The site on this target, a HEAT repeat domain-containing protein from Bacillota, poses a problem of mixed chemistry. Its helices set acidic side chains (glutamates) among basic ones (lysines and arginine), with aromatic and aliphatic patches in between. A binder has to cover the greasy parts while accommodating charges of both signs.

Target sequence: MELIQEYLSLVTDVVFPKEFSEKAYFADFSKEHNRKVTRMRKIAAEIEQKYPELKSEFCKMLSHENAGVRIWVAHHVLEVMNCDKSYRKAALKEIRNQARTDKTANGFGEKVWLKEWYKSHPKDRWI

The binder is a nanobody, numbered sequentially along its chain rather than by an antibody scheme, and it starts as: QVQLVESGGGLVQPGRSLRLSCAASGYTFSNITMAWYRQAPGKQRELVASILGDDTIEYADSVKGRFTISRDNGKNTVYLQMNSLKPEDTAVYYCNVYSGRYWGQGTQVTVSS

Predicted complex (target, then binder):
Amino acid sequence: MELIQEYLSLVTDVVFPKEFSEKAYFADFSKEHNRKVTRMRKIAAEIEQKYPELKSEFCKMLSHENAGVRIWVAHHVLEVMNCDKSYRKAALKEIRNQARTDKTANGFGEKVWLKEWYKSHPKDRWI
Amino acid sequence: QVQLVESGGGLVQPGRSLRLSCAASGYTFSNITMAWYRQAPGKQRELVASILGDDTIEYADSVKGRFTISRDNGKNTVYLQMNSLKPEDTAVYYCNVYSGRYWGQGTQVTVSS
């Protein structure tokens, strides 16, 4: 299976969970969620380390039609990959935009992420 | 694998207190942001409290003055002290790290007379 297709399948499941119950939500759902998130991060790291020819295709998902996909891709571009400045700038712009405009808990989470990110990457405030 | 385990939930009468704990494993959590979220049936998940890596603390307006977030980095644990509980605090409470990346399974808090 191509790594890009596996990542897209996982992020789609994370953004649009298909089935749940209150019991599944408490135990199995969070465990499955955390497993998928861990695998997504490993895929991004594997592309960076072993398949640099796939980095451009991965980063093009920053233009995905769905905001949930864009935000996960943006985080992995910044956190685990060494992408060109244009992709890094696009990822930060996506996170800033969702932090500003998403009034749900997800948008608040992006505000918190930006505060932490700028403490360790202060020059990123200006790109 | 990252795991977060919440505990301390239960059924209590209005006006009483509960203390929630979230123990984290599989990652080093010192100086990272940890947060509590809650979700009541039929409602969207909402932030309750967060503690940033520099110990900056934020609360939702609905819980200010009643809830206190704290952490013990030596135990990789974050706490939520909930005082003066109201029926509207009834929800599943979730621990979260990395600003929405990893979630615990939740602990039920029910405030009912």

All structures and changes in binding described here are computed, and none is measured. Each mutant is made from and compared with the parent sequence, the best design up to that point.

## Positions 53, 100 and 102

Were the binder to carry G53P, G100R and Y102G, how would it fare? Likely far worse than the parent sequence, and no reliable complex emerges. In the parent, the backbone of Gly53 in CDR2 hydrogen-bonds to target Glu116. In CDR3, Gly100 grazes target Trp72, while Tyr102 rests on target Asn34 and Val37. Proline has no backbone NH, arginine needs room and glycine offers no ring, so any of the replacements could be responsible.

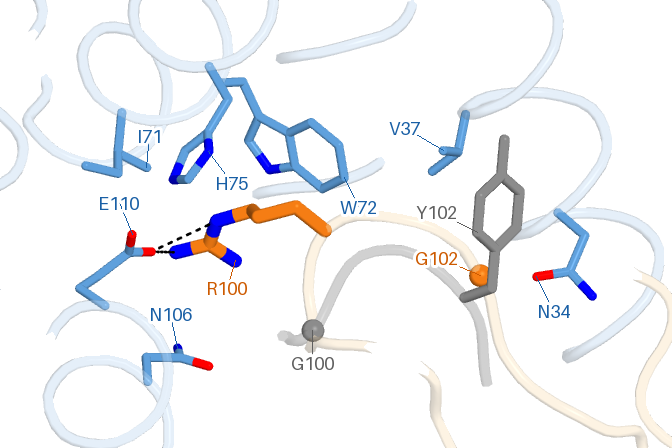
G100R and Y102G near target Asn34, Val37 and Trp72, with old side chains gray, new ones orange and target residues blue. In every panel, a dashed line is a polar contact in that particular model; the description keeps to bonds found in a majority of the models.

## Positions 52, 53 and 102

Could L52R, G53V and Y102F cost the binder some of its grip? Yes, the predicted grip loosens greatly, again without a trustworthy pose. Arginine replaces a CDR2 leucine that lies against the like-charged target Lys115. Valine may crowd the backbone contact with target Glu116, and phenylalanine removes the hydroxyl of binder Tyr102. These effects cannot be separated.

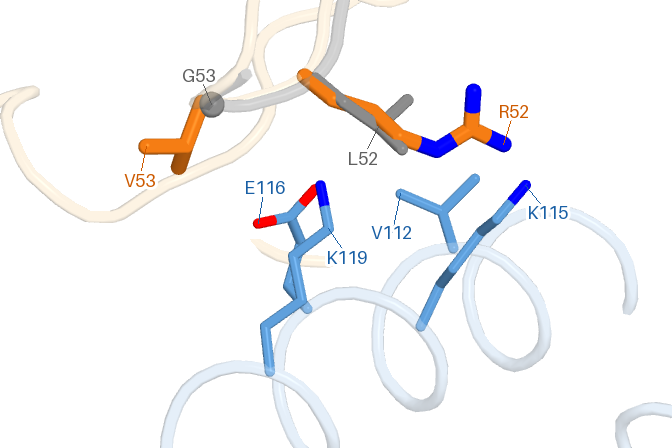
L52R and G53V with target Val112, Lys115, Glu116 and Lys119.

## Glycine at 101

What does R101G do to the binder's affinity? Nothing meaningful, as predicted affinity holds steady. Arg101 in CDR3 packs against target Trp72 and His75, hydrogen-bonds to that histidine and forms a salt bridge with target Glu79. Glycine keeps only the backbone hydrogen bond to target His33, while binder Tyr102 gains contact with target Arg41. The arginine's interactions may barely repay the cost of immobilizing a long side chain and stripping away its water.

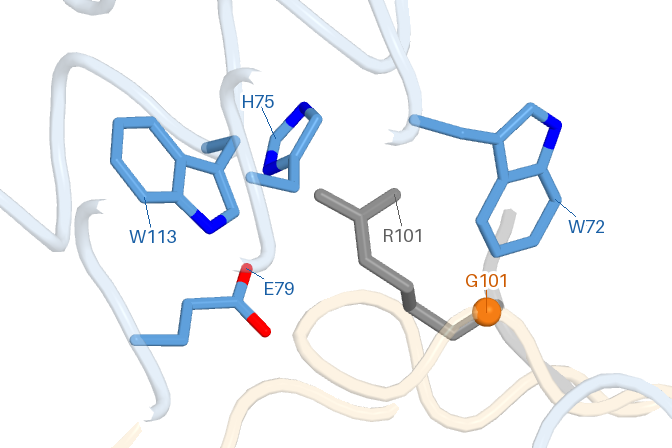
R101G with target Trp72, His75 and Glu79.

## Glutamate at 54

Would D54E hurt how this binder sticks? No, it likely has no real effect. Asp54 in CDR2 forms a salt bridge with target Lys119, whereas the longer glutamate finds no lasting partner. The backbone bond from binder Gly53 to target Glu116 also disappears. The contacts do not explain why these losses are tolerated, though the loop does keep its negative charge.

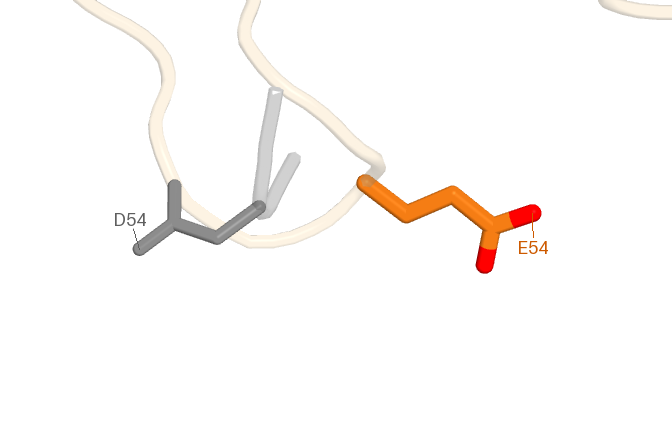
D54E, with the old binder laid onto the new pose and no target residue near enough to be drawn.

## Positions 29, 100 and 101

Is the mutant with F29L, G100P and R101G a poorer binder than the parent sequence? No, it is predicted to be better, and it becomes the new parent. Position 29 in CDR1 makes no lasting target contact with either side chain. Pro100 packs against target Arg41, where glycine only brushed target Trp72, and Gly101 retains the backbone bond to target His33.

Nearby, binder Tyr98 gains packing against target Glu110 and Trp113 and a hydrogen bond to that glutamate, while framework Gln105 loses its backbone bond to target Ser30. Proline may stiffen CDR3 in a useful shape. R101G alone was neutral, but the gain cannot be assigned to any single replacement.

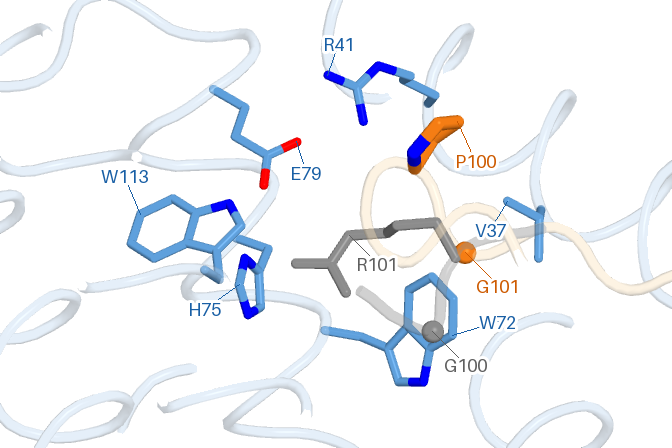
G100P and R101G with target Arg41, Trp72, His75 and Glu79.

## Threonine at 54

Were the binder to carry D54T, how would it compare? Likely worse than the parent sequence. The salt bridge to target Lys119 goes, and threonine makes no stable contact in its place. Glutamate also lost that bridge without penalty in the earlier parent, so the negative charge near the target's lysines may matter more than the exact pairing.

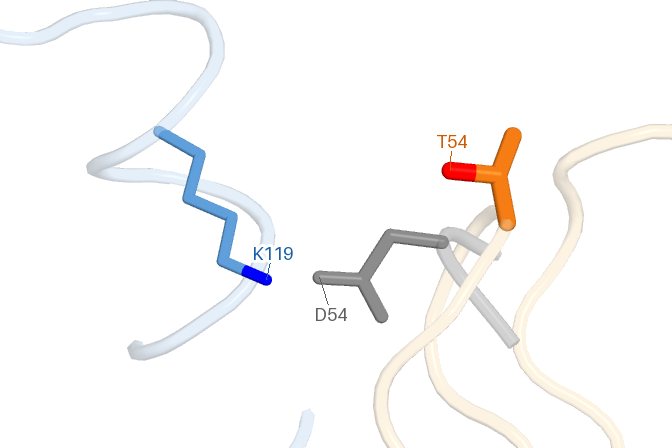
D54T with target Lys119.

## Phenylalanine at 101

Could G101F cost the binder some grip? Yes, the modelled grip loosens. The backbone bond to target His33 survives, and the ring adds packing against target Trp72 and Glu110. However, binder Tyr98 loses its hold on that glutamate, and binder Pro100 shifts from target Arg41 to Val37. Arginine was tolerated here before Pro100 arrived, so the trouble may be how a rigid ring fits this version of the loop.

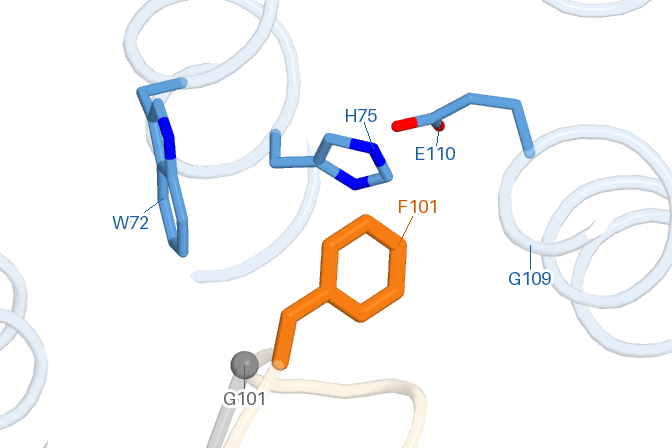
G101F with target Trp72, His75 and Glu110.

## Positions 52, 56 and 99

What do L52Y, T56V and S99N do to affinity? They lower it sharply in the prediction. Leu52 touches target Val112, Lys115 and Glu116; tyrosine adds a hydrogen bond to the glutamate but leaves the lysine. Valine at 56 in CDR2 loses threonine's faint contact with target Lys119, while Asn99 in CDR3 hydrogen-bonds to target Glu79 just as serine does.

Binder Asp54 and Glu58 also lose their salt bridges to target Lys119 and Lys115. That suggests a disturbed CDR2, without singling out a replacement.

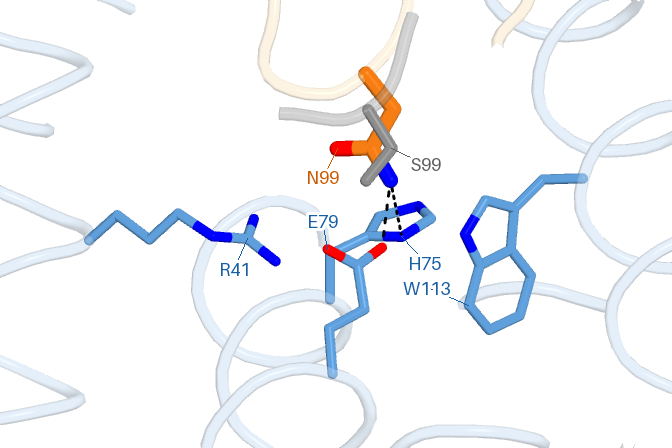
S99N with target Arg41, His75, Glu79 and Trp113.

## Glutamate at 98

Would Y98E hurt how the binder sticks? No, it is actually predicted to help, and it is carried forward. Tyr98 in CDR3 packs against target Gly109, Glu110 and Trp113 and hydrogen-bonds to Glu110. Glutamate gives this up and sits near the like-charged target Glu79. Binder Ser99 loses its bond to Glu79, and binder Pro100 leaves target Arg41.

The local contacts therefore do not explain the gain. In CDR2, however, Ser50 now meets target Val112, Asp54 packs against target Lys119, and Thr56 hydrogen-bonds to that lysine. Removing the ring may let the whole binder settle differently.

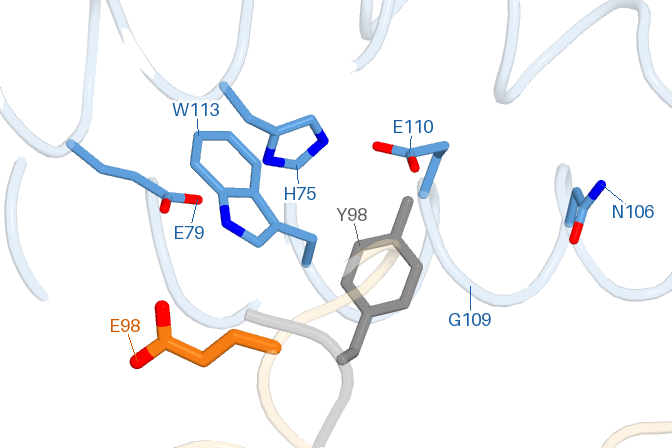
Y98E with target Glu79, Gly109, Glu110 and Trp113.

## Leucine at 102

Is the Y102L mutant a poorer binder? Yes, it is computed to be far poorer. In this parent, Tyr102 lies along target Asn34, Val37, Thr38 and Arg41 and hydrogen-bonds to Thr38. Leucine reaches only Asn34 and Val37, and binder Ser50 comes off target Val112. A greasy side chain alone seems insufficient without tyrosine's reach and polar tip.

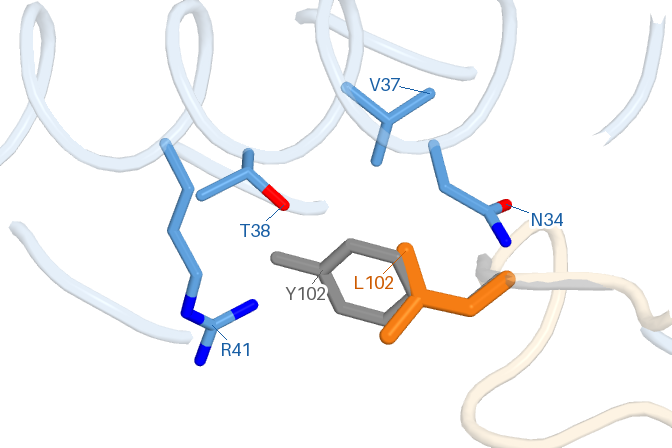
Y102L with target Asn34, Val37, Thr38 and Arg41.

## Glycine at 102

Were the binder to carry Y102G alone, how would it fare? Likely far worse, with no dependable complex at all. Glycine removes the side chain that spans target Asn34 to Arg41 and bonds to Thr38. This replacement could by itself account for the first mutant's result, although the parent differs.

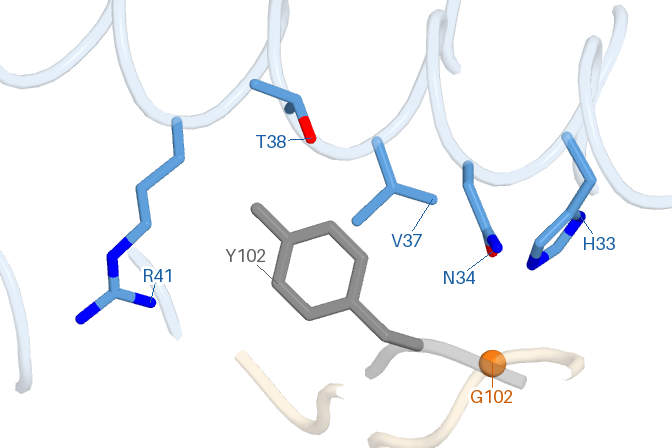
Y102G with target Asn34, Val37, Thr38 and Arg41.

## Asparagine at 99

Could S99N alone cost the binder some grip? No, the predicted grip tightens, and this mutant becomes the parent sequence. Like serine, asparagine packs against target Gly109, hydrogen-bonds to target Glu110 and makes a backbone bond to target His75. It adds a hydrogen bond to the backbone of Gly109, plausibly because its amide reaches farther than a hydroxyl. Its earlier appearance in a weaker mutant may reflect the accompanying replacements or the different parent.

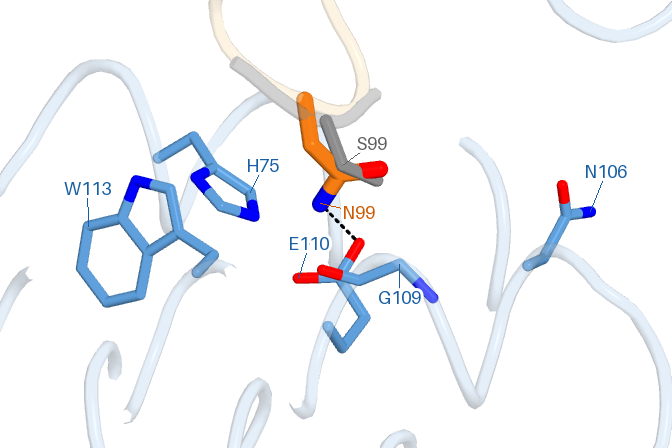
S99N with target His75, Gly109 and Glu110.

## Glutamate at 102

What does Y102E do to affinity? It is predicted to lower it greatly. Glutamate keeps contact with target Asn34 and forms a salt bridge with target Arg41, but gives up tyrosine's packing on Val37 and Thr38 and its hydrogen bond to Thr38. The charge pair apparently cannot replace a ring that covers this helix.

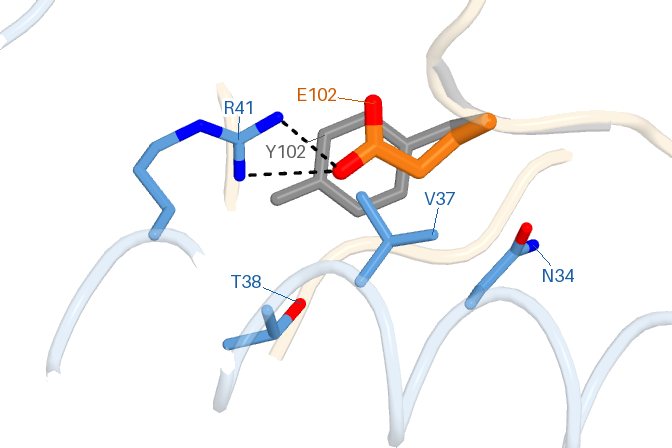
Y102E with target Asn34, Val37, Thr38 and Arg41.

## Positions 33, 50 and 98

Would T33K, S50T and E98L hurt binding? Yes, they are predicted to hurt a great deal. Thr33 in CDR1 only skims target Val112 and Glu116, whereas lysine presses against both and against Trp113. Position 50 moves from target Val112 to Phe108, and Leu98 meets Val112, removing the like-charge pairing with target Glu79.

Yet framework Arg45 loses its packing on target Ala105, and binder Leu52 and Asp54 lose theirs on target Lys119. The replacements may jointly crowd the area around Val112 and lever other parts away.

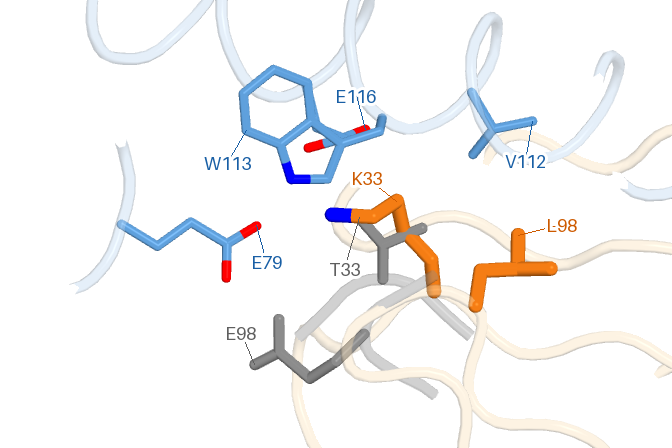
T33K and E98L with target Glu79, Val112, Trp113 and Glu116.

## Valine at 52

Is the L52V mutant a poorer binder? Yes, it is expected to be poorer. Leucine lies across target Lys115, Glu116 and Lys119, whose carbon stems offer a nonpolar surface despite their charged tips. The shorter valine reaches only Glu116, and binder Asp54 loses its packing on Lys119. Leucine's length and shape seem to suit this stretch.

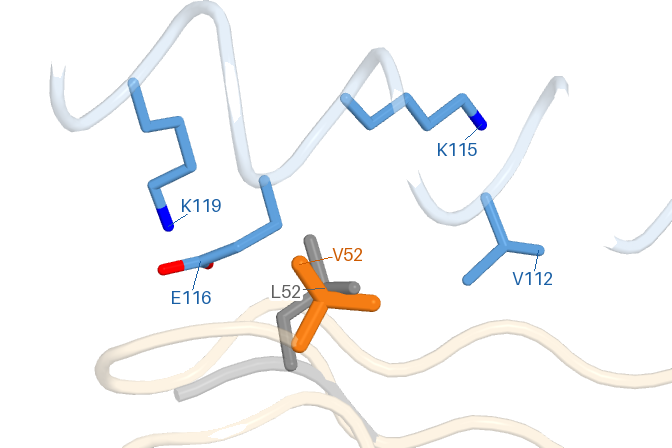
L52V with target Lys115, Glu116 and Lys119.

## Positions 50, 52 and 100

Were the binder to carry S50V, L52H and P100F, how would it compare? Likely far worse than the parent sequence. Val50 keeps serine's contact with target Val112, but His52 retains only target Lys115 of leucine's partners. Phe100 lies against target Arg41, leaving target Trp72 and His75, where proline now rests.

Binder Gly53 loses its bond to target Glu116, and binder Glu58 its packing on target Lys115. Binder Thr33 gains a bond to Glu116, and binder Glu98 moves from target Glu79 to Val112. Both CDR2 and CDR3 seem displaced, so the blame cannot be divided.

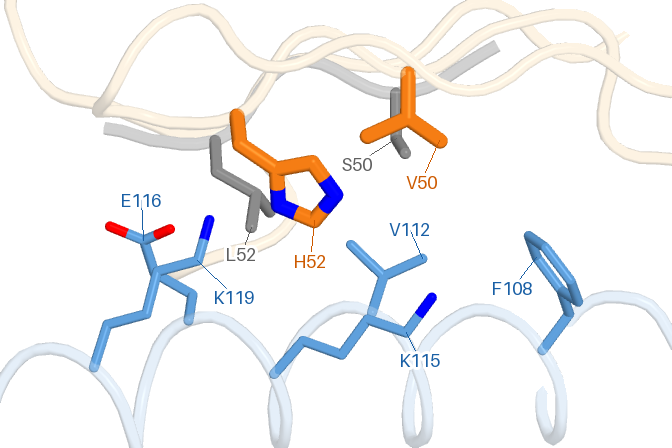
S50V and L52H with target Val112, Lys115, Glu116 and Lys119.

## Alanine at 53

Could G53A cost the binder some grip? No, the modelled grip stays about as before, and the parent is kept. Alanine preserves the backbone hydrogen bond to target Glu116, so there appears to be room for a methyl group.

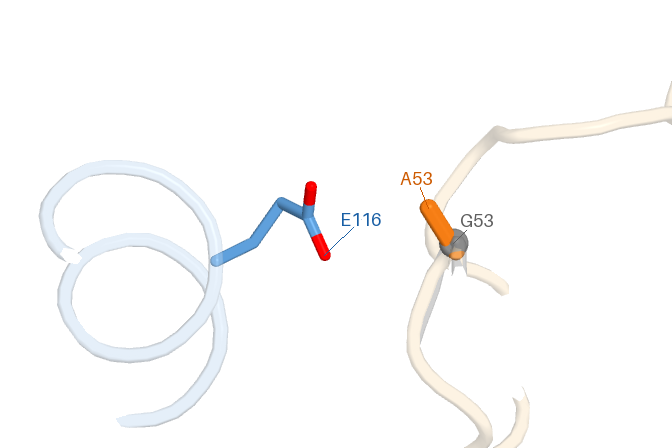
G53A with target Glu116.

## Aspartate at 53

What does G53D do to affinity? It lowers it in the prediction. Aspartate loses the backbone bond to target Glu116 and sits against that residue, acid beside acid, while binder Leu52 slips off target Lys119. Since alanine is tolerated, repulsion is a likely cause, perhaps helped by the added bulk.

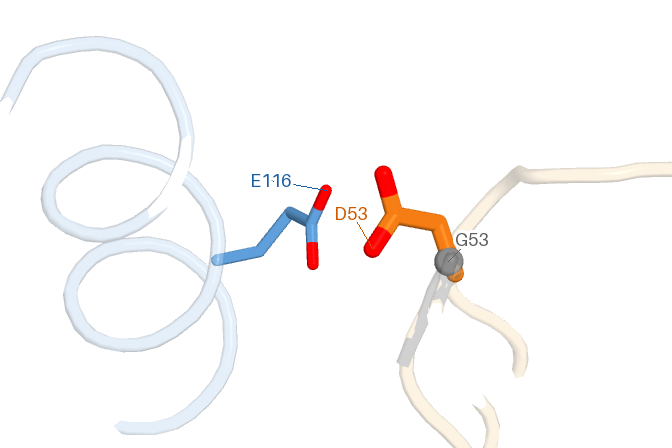
G53D with target Glu116.

## The resulting design

The best design carries F29L, Y98E, S99N, G100P and R101G. It is predicted to bind far better than the starting nanobody, with a confidently modelled interface.

Its sequence is: QVQLVESGGGLVQPGRSLRLSCAASGYTLSNITMAWYRQAPGKQRELVASILGDDTIEYADSVKGRFTISRDNGKNTVYLQMNSLKPEDTAVYYCNVENPGYWGQGTQVTVSS

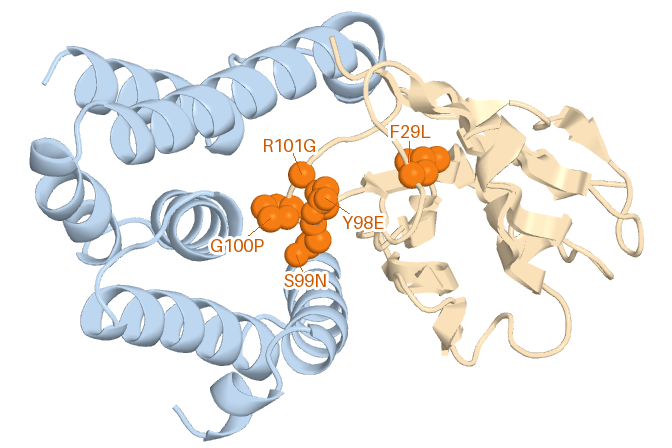
The whole final complex, with the target pale blue, the binder pale orange and side chains that differ from the start as orange spheres.

## What this target asks of a binder

In CDR3, the predictions most clearly favor tyrosine at 102, covering target Asn34, Val37 and Thr38; leucine, glutamate and glycine all fall far short. They favor asparagine at 99, bonding to target Gly109 and Glu110, and glutamate over tyrosine at 98, for reasons that remain uncertain. Pro100, against target Trp72 and His75, belongs to a favorable combination but is not tested alone. Position 101 meets target His33 through its backbone and needs no side chain.

In CDR2, they favor leucine at 52 across target Lys115, Glu116 and Lys119, glycine or alanine at 53, and an acid at 54. Binder Thr56 and Glu58 also engage those lysines. Framework residues, including Tyr37, Arg45, Leu47 and Trp103, complete the modelled interface, though their preferences are untested.

The predictions argue against an acid at 53, a shorter side chain at 52, threonine at 54 and phenylalanine at 101. They also caution against judging a replacement by its own new contacts, since several that add one lose others elsewhere.